Student: The target is a CYTH domain-containing protein from unclassified Acidobacteriota, possibly just one domain of it.

Target sequence: MLKTGLRRILKRAHGRSNGRNVEIKARARNFEKQMQQAERLAGASARHLEQEDTFFNVPVGRLKLRKFEDGSAELIQYSRHDSPGPTESEYTVLRIQDAERLRQVLAKALGIRAVVRKRRAVYFAGQTRIHLDRVEGLGAFIELEVVLDSDQDIRHGAAVVEDLMLKLEIEKEDLVPAAYVDLLI

Starting minibinder sequence: RSIVDVLTDEERDEFLANDLRGTNFSPRDKAMFSKAAKLLVEMDKQGTGSLKDQFELMKKAFGVK

Here is the predicted structure of the unmutated complex.
Amino acid sequence: MLKTGLRRILKRAHGRSNGRNVEIKARARNFEKQMQQAERLAGASARHLEQEDTFFNVPVGRLKLRKFEDGSAELIQYSRHDSPGPTESEYTVLRIQDAERLRQVLAKALGIRAVVRKRRAVYFAGQTRIHLDRVEGLGAFIELEVVLDSDQDIRHGAAVVEDLMLKLEIEKEDLVPAAYVDLLI
Amino acid sequence: RSIVDVLTDEERDEFLANDLRGTNFSPRDKAMFSKAAKLLVEMDKQGTGSLKDQFELMKKAFGVK
């Protein structure tokens, strides 16, 4: 039940949703301490997810099929500038009922660029999703994703991100400009 | 149903080819997109109901407006 809270935000009447985030990714220098800090900011325990993201070869942005431990899946297309600082991303998420068949179709047509497996703890602080990730083969990371309203822009999101970086002791030197898939390659 | 869901395979292929007109795809990207589109159409014959949305995500991933 709690694992589906984030997915309810992304669920739409037609199984598709769109969004814009301002986000950063950082190495989690003090993962357990930062998790405790995130819990304090959220005022609630984490929601825990296990995710397997299969990235396909595409010329624009990224296309991935995300599978969860409960068998549910999403096809996600998104774009993001590779920058260490707060950057805007645009994404479209489509719920998928037959993930394995779709994975085989897309793998055959496009090829698989990489598979990223992680355990994720999610905290919600205001309009921000705080992710504490343990990524197979890469280590521990923390992500901030400020979900923008339609009338908000990158400056608003950046201000929220910067405030949370201070509160979570995320240093500029910890910032990673690339997606996890780029770190494996 | 979307209009794509009621088309024959040949009509779906022509519909997809028309979406590629005016793009600056490399020949390889056009081939990859066409192959993905054909396989998605074949998969959708089994009643997924999401072919249009899958094509919209594919179009974004290939820079098609």

How does this 65-residue binder sit on the target?

Tutor: Every structure and effect here is computed, and none comes from measurement. The binder's second helix lies against a target helix, with binder Leu39, Leu40 and Met43 around target Val105. The third helix crosses the target's strands. There, binder Leu57 rests on Leu75, Ile76, Gln77 and Thr92, and binder Asp53 forms a salt bridge with Arg16. Farther along, binder Ala61 makes a backbone hydrogen bond with target Val60, and binder Phe62 meets Pro59 and Leu110. This design is our first reference.

Student: Binder Ser50 sits in a loop, with no lasting target contact. What does S50Q do?

Tutor: Predicted binding is much stronger, and this mutant becomes the reference. Gln50 hydrogen-bonds to the backbone of target Arg95 and Gln97 and lies against Gln97. Glutamine probably spans a gap that serine cannot, bringing its amide to exposed backbone where a target strand ends.

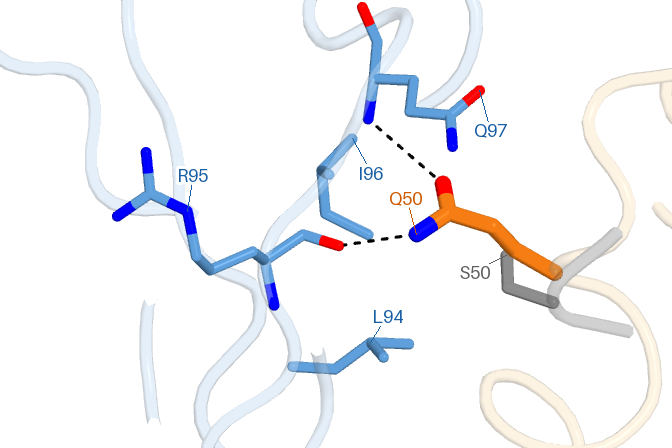
S50Q beside target Leu94, Arg95, Ile96 and Gln97, with the old side chain gray, the new one orange and target residues blue. In every panel, a dashed line is a polar contact in that particular model; only those that persist from model to model count as bonds in the text.

Student: Q50F/D53N/K60Y changes that glutamine, the aspartate paired with target Arg16, and binder Lys60, which touches target Gln77 and hydrogen-bonds to Thr92. How does it fare?

Tutor: It is predicted to bind far more weakly, so the reference stays. The mutant has no reliable placement from which to read contacts. Phenylalanine cannot make glutamine's side-chain hydrogen bonds, and asparagine lacks the charge for a salt bridge. Either loss could matter, as could the bulky tyrosine.

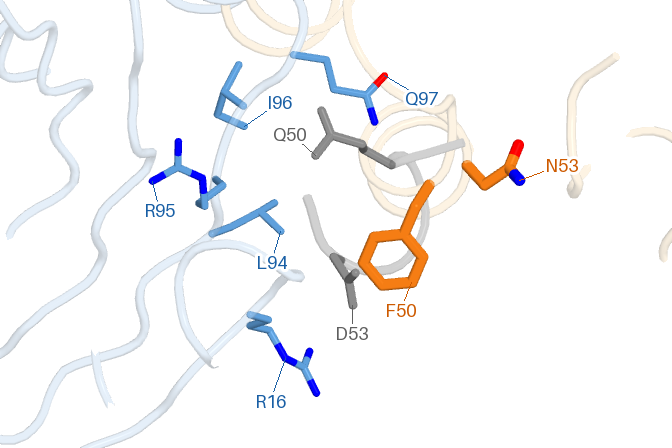
Q50F and D53N overlaid on the reference pose, near target Arg16, Leu94, Arg95 and Gln97.

Student: What about L39M/E56R/F62Y? Binder Leu39 lies against target Val105 and Lys108, Glu56 grazes target Arg16, and Phe62 rests on target Pro59 and Leu110.

Tutor: The combination is predicted to diminish binding greatly and is dropped. Its bound arrangement is uncertain, leaving only chemical inference. Arginine puts positive charge near target Arg16, and tyrosine adds a hydroxyl at a nonpolar patch. Neither effect can be separated from that of L39M here.

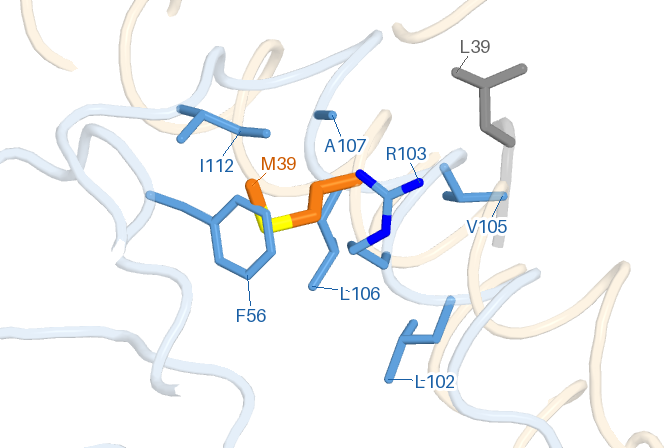
L39M overlaid on the reference pose, with target residues including Leu102, Val105 and Leu106.

Student: In F25L/K35L/M58L, binder loop residue Phe25 has no stable contact to lose. Lys35 touches target Lys108 and Ala109 and hydrogen-bonds to the Lys108 backbone, while Met58 touches target Leu110. What happens with leucine at each?

Tutor: This mutant is predicted to bind more tightly and takes over as the reference. Leu25 brushes target Pro59, Leu35 keeps only Ala109, and Leu58 has just a glancing contact with Leu110. These sparse contacts do not explain the gain, and no single mutation can take the credit.

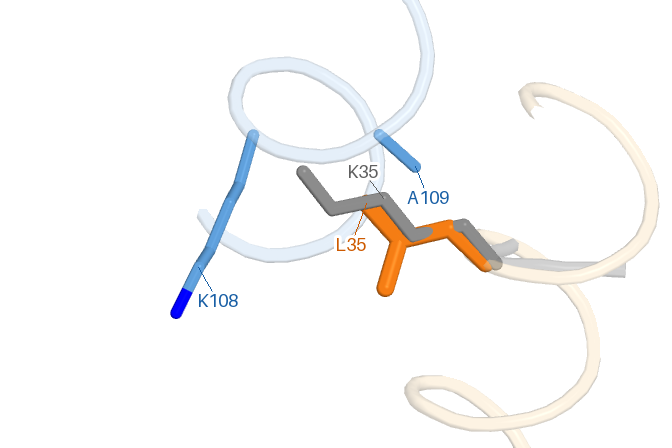
K35L beside target Lys108 and Ala109.

Student: D53E/F62Q lengthens the binder acid that meets target Arg16 and Leu94, and replaces the ring now lying on target Val58, Pro59 and Leu110. What is the result?

Tutor: Predicted binding is much weaker, and neither mutation is kept. No dependable complex emerges. Glutamine is probably a poor substitute for a ring on that nonpolar surface, while glutamate, despite keeping the charge, may put it in a less useful place.

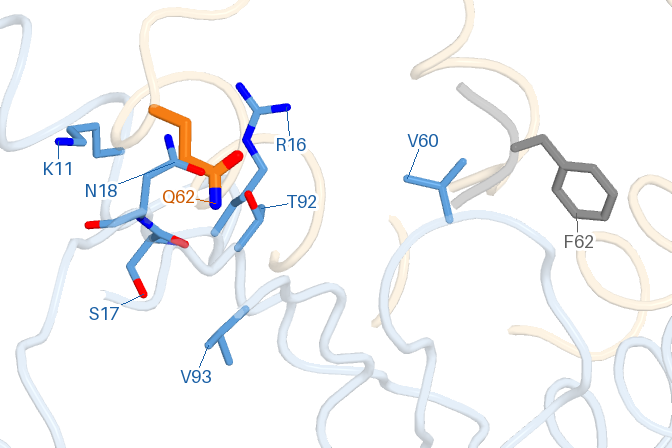
F62Q overlaid on the reference pose, with target residues including Arg16, Val60 and Thr92.

Student: Binder Gly63, in the loop after the third helix, only skims target Val60. What does G63Y change?

Tutor: Predicted binding is about the same, so glycine stays. Tyrosine also just skims Val60, which suggests that its ring finds little to rest on.

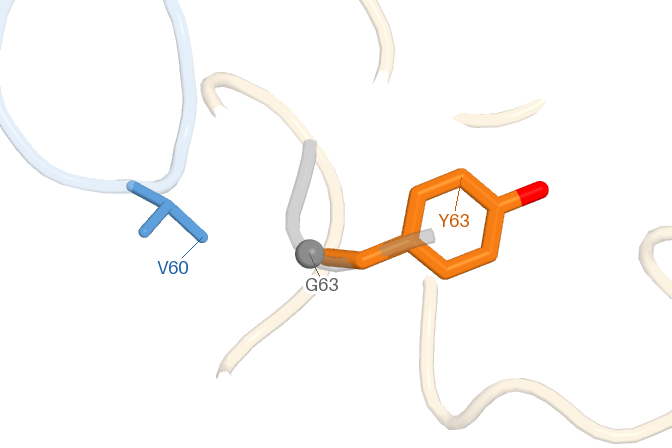
G63Y beside target Val60.

Student: Q50R/L57F alters the binder glutamine bonded to the backbone of target Arg95 and Gln97, along with the leucine on the target's strands. How does that compare?

Tutor: The pair is predicted to diminish binding sharply, leaving the reference in place. Arg50 keeps the bond to target Arg95 and touches Leu94, but loses Gln97. Phe57 spreads onto target Leu63, Val93 and Leu94, while binder Gln54 loses its contact with Leu94. Giving up the Gln97 interactions is a plausible cause, though this pair alone cannot clear the larger ring.

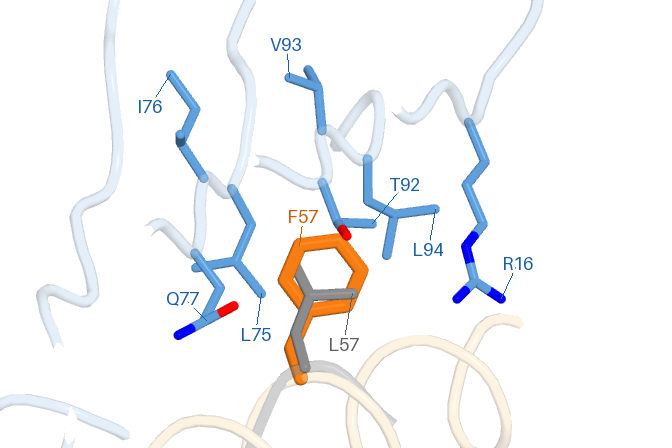
L57F among target Leu75, Ile76, Gln77, Thr92, Val93 and Leu94.

Student: And F62D alone, replacing the binder ring on target Val58, Pro59 and Leu110?

Tutor: That mutant is predicted to bind much more weakly and is set aside. It cannot be placed on the target with confidence, but this time the loss belongs to one position. Aspartate removes a broad hydrophobic surface, and burying its charge against nonpolar side chains would probably be costly.

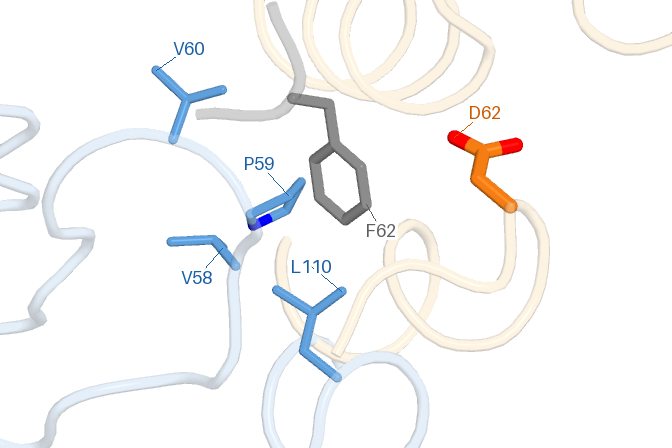
F62D overlaid on the reference pose, near target Val58, Pro59, Val60 and Leu110.

Student: L7K/K60M changes binder Leu7, a loop residue without steady target contact, and Lys60, which touches target Gln77 and hydrogen-bonds to Thr92. What follows?

Tutor: Together they are predicted to boost binding, and both enter the reference. Lys7 makes no lasting contact either. Met60 gives up the hydrogen bond and lies against both Gln77 and Thr92. A flexible, uncharged chain may suit that strand surface better than lysine, although an indirect contribution from L7K remains possible.

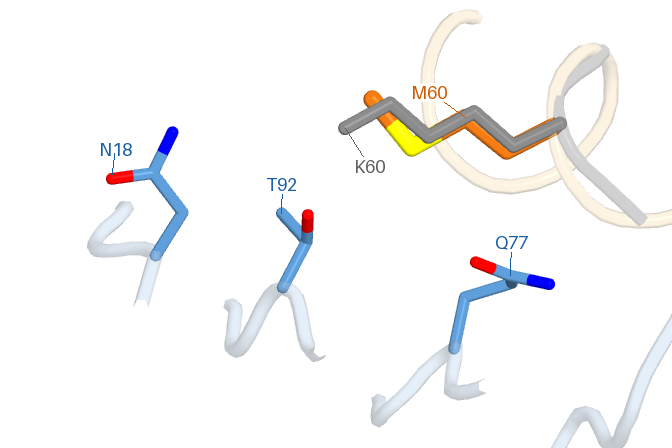
K60M beside target Asn18, Gln77 and Thr92.

Student: Binder Leu35 touches target Ala109. What happens when L35K restores the starting residue?

Tutor: Predicted binding hardly moves, and the reference keeps leucine. Lysine regains its contact and backbone hydrogen bond with target Lys108, perhaps only replacing bonds that water would otherwise make. This suggests that the gain from F25L/K35L/M58L owes little to position 35.

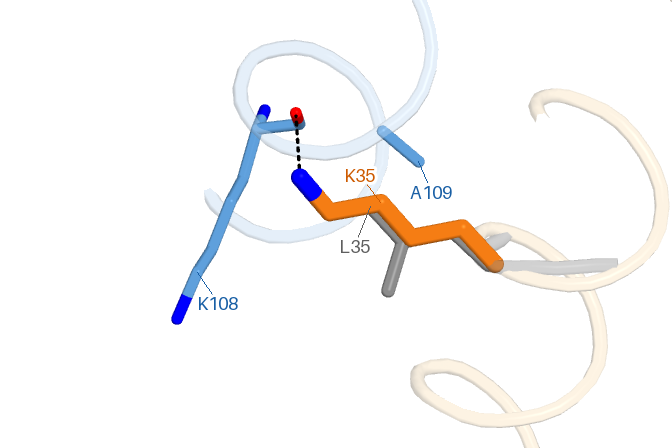
L35K beside target Lys108 and Ala109.

Student: How about T48S/Q54M? Binder Thr48 lies in the loop against target Gln97, and Gln54 sits in the third helix against target Leu94.

Tutor: There is no clear change in predicted binding, so neither is carried forward. Met54 reaches target Ile96 and Leu102 as well as Leu94, while Ser48 scarcely meets Gln97. A gain and a loss might cancel, or both mutations might matter little.

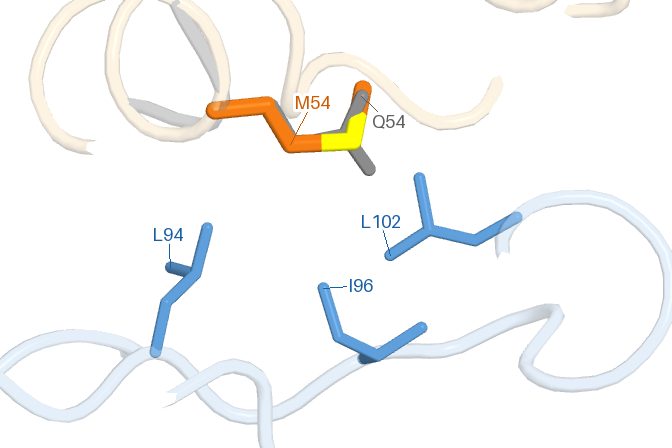
Q54M beside target Leu94, Ile96 and Leu102.

Student: Binder Met43 rests on target Arg101, Leu102 and Val105, with a backbone hydrogen bond to Arg101, and Met60 covers target Gln77 and Thr92. What does M43V/M60H do?

Tutor: Much weaker binding is predicted, so both methionines stay. Val43 retains only target Val105, and His60 only Gln77. Short, branched valine and the stiffer histidine probably lack methionine's reach, but their shares of the loss are unknown.

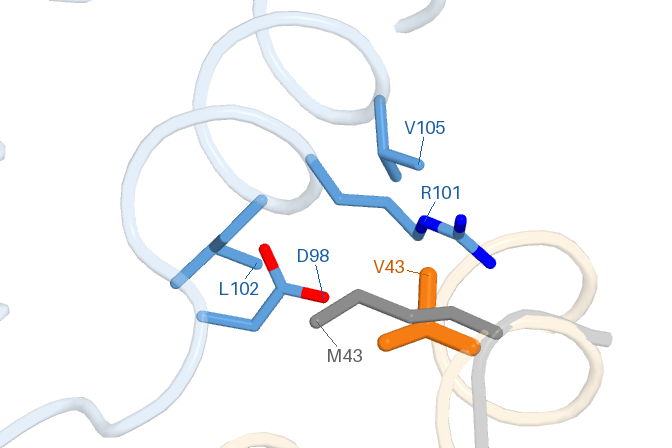
M43V beside target Asp98, Arg101, Leu102 and Val105.

Student: A36L/L39F/Q50H changes binder Ala36 on target Leu110, Leu39 on target Val105 and Lys108, and the backbone-binding Gln50. How does it come out?

Tutor: It is predicted to bind far more weakly and is not adopted. Leu36 adds target Leu106 and Ala109, but Phe39 loses Lys108, and His50 only grazes Arg95 and Gln97. Elsewhere, binder Met32, Leu40 and Leu57 lose target Asn57, Val105 and Ile76, respectively. Extra bulk on the second helix may shift the binder, while histidine fails to reproduce the loop's hydrogen bonds.

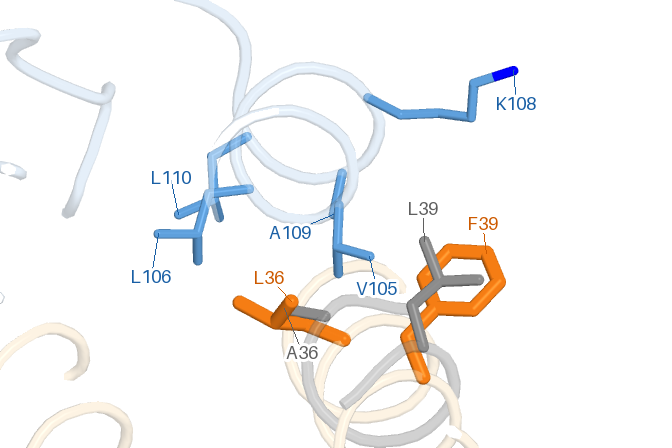
A36L and L39F beside target Val105, Leu106, Lys108, Ala109 and Leu110.

Student: In D29L/M43D/T48L, the original binder residues touch target Pro59, the helical patch around Leu102, and Gln97, respectively. What is the effect?

Tutor: These mutations are predicted to diminish binding severely, and the reference holds. With no trustworthy pose, the explanation is tentative. M43D is a reasonable suspect because it puts a short, charged group where methionine covers target Leu102 and Val105, but the new leucines may contribute.

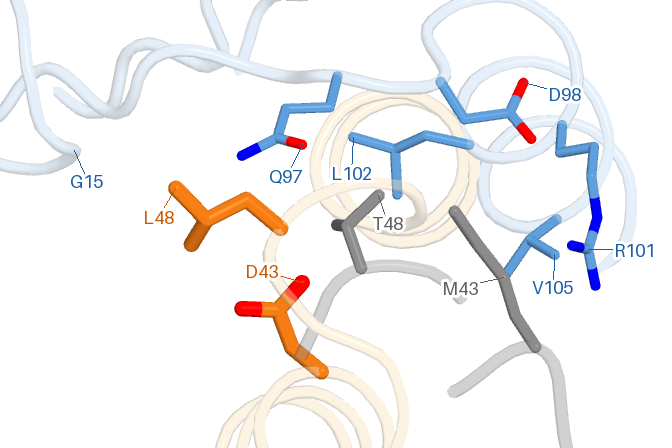
M43D and T48L overlaid on the reference pose, near target Gln97, Asp98, Arg101, Leu102 and Val105.

Student: What of L39M/T48H/L57F? Binder Leu39 meets target Val105 and Lys108, Thr48 meets Gln97, and Leu57 now covers Leu75, Ile76, Gln77, Thr92 and Leu94.

Tutor: Predicted binding is essentially level with the reference, which stays. Met39 keeps the same partners, His48 hydrogen-bonds to target Asp98 and touches Arg101, and Phe57 adds target Leu63 and Val93. Binder Leu25 settles against target Pro59, and Gln50 gains Ile96. Binder Gln54 trades target Leu94 for Leu102, and Met43 loses Val105. The gains and losses may balance.

Since L39M and L57F are tolerated here, their earlier companions, E56R/F62Y and Q50R, look like the likelier causes of those losses, although the backgrounds differ.

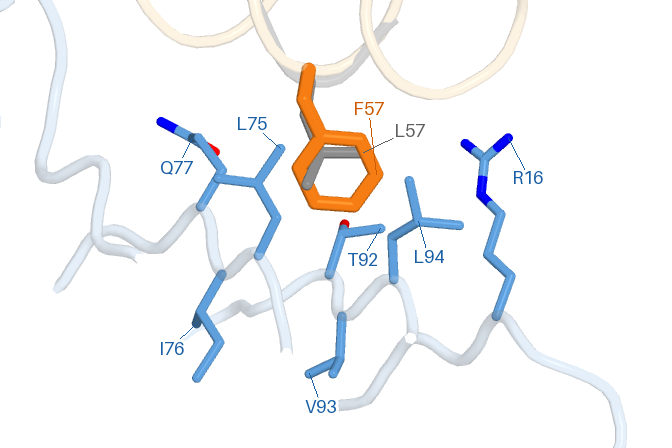
L57F with target Arg16, Leu75, Ile76, Gln77, Thr92, Val93 and Leu94.

Student: Which design is best overall?

Tutor: It is the reference carrying L7K/F25L/K35L/S50Q/M58L/K60M. Its predicted binding is much stronger than the starting design's, and its interface is modelled with confidence.

Final sequence: RSIVDVKTDEERDEFLANDLRGTNLSPRDKAMFSLAAKLLVEMDKQGTGQLKDQFELLKMAFGVK

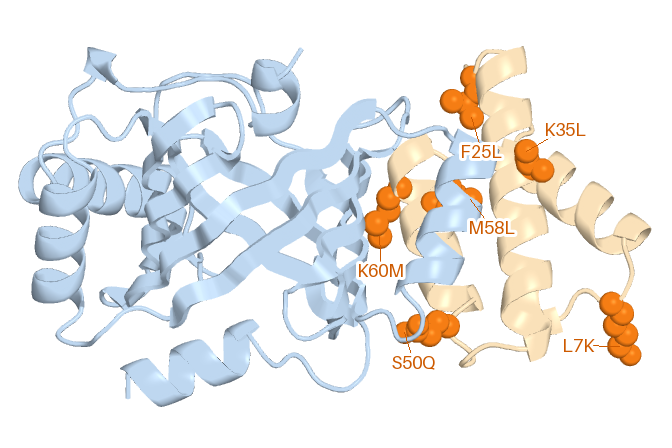
The whole final complex, with the target pale blue, the binder pale orange and side chains that differ from the start as orange spheres.

Student: So what does this target want from a binder?

Tutor: The predictions favor a largely hydrophobic face with well-placed polar anchors. The clearest cases are glutamine at binder position 50, reaching the backbone of target Arg95 and Gln97, and phenylalanine at 62, covering target Val58, Pro59 and Leu110.

Combined mutations suggest keeping long, uncharged methionines at binder position 43, against the target helix, and at 60, against the strands. They are also consistent with keeping Asp53 opposite target Arg16. Binder Leu39 and Leu57 supply nonpolar packing, with methionine and phenylalanine, respectively, tolerated in one combination. Positions 35, 48, 54 and 63 each accept a substitution with little predicted change.

The predictions disfavor aspartate at 62. Less certainly, because other mutations accompany them, they disfavor other polar groups there, replacements for Gln50, short side chains at 43, and added bulk at 36 and 39 together.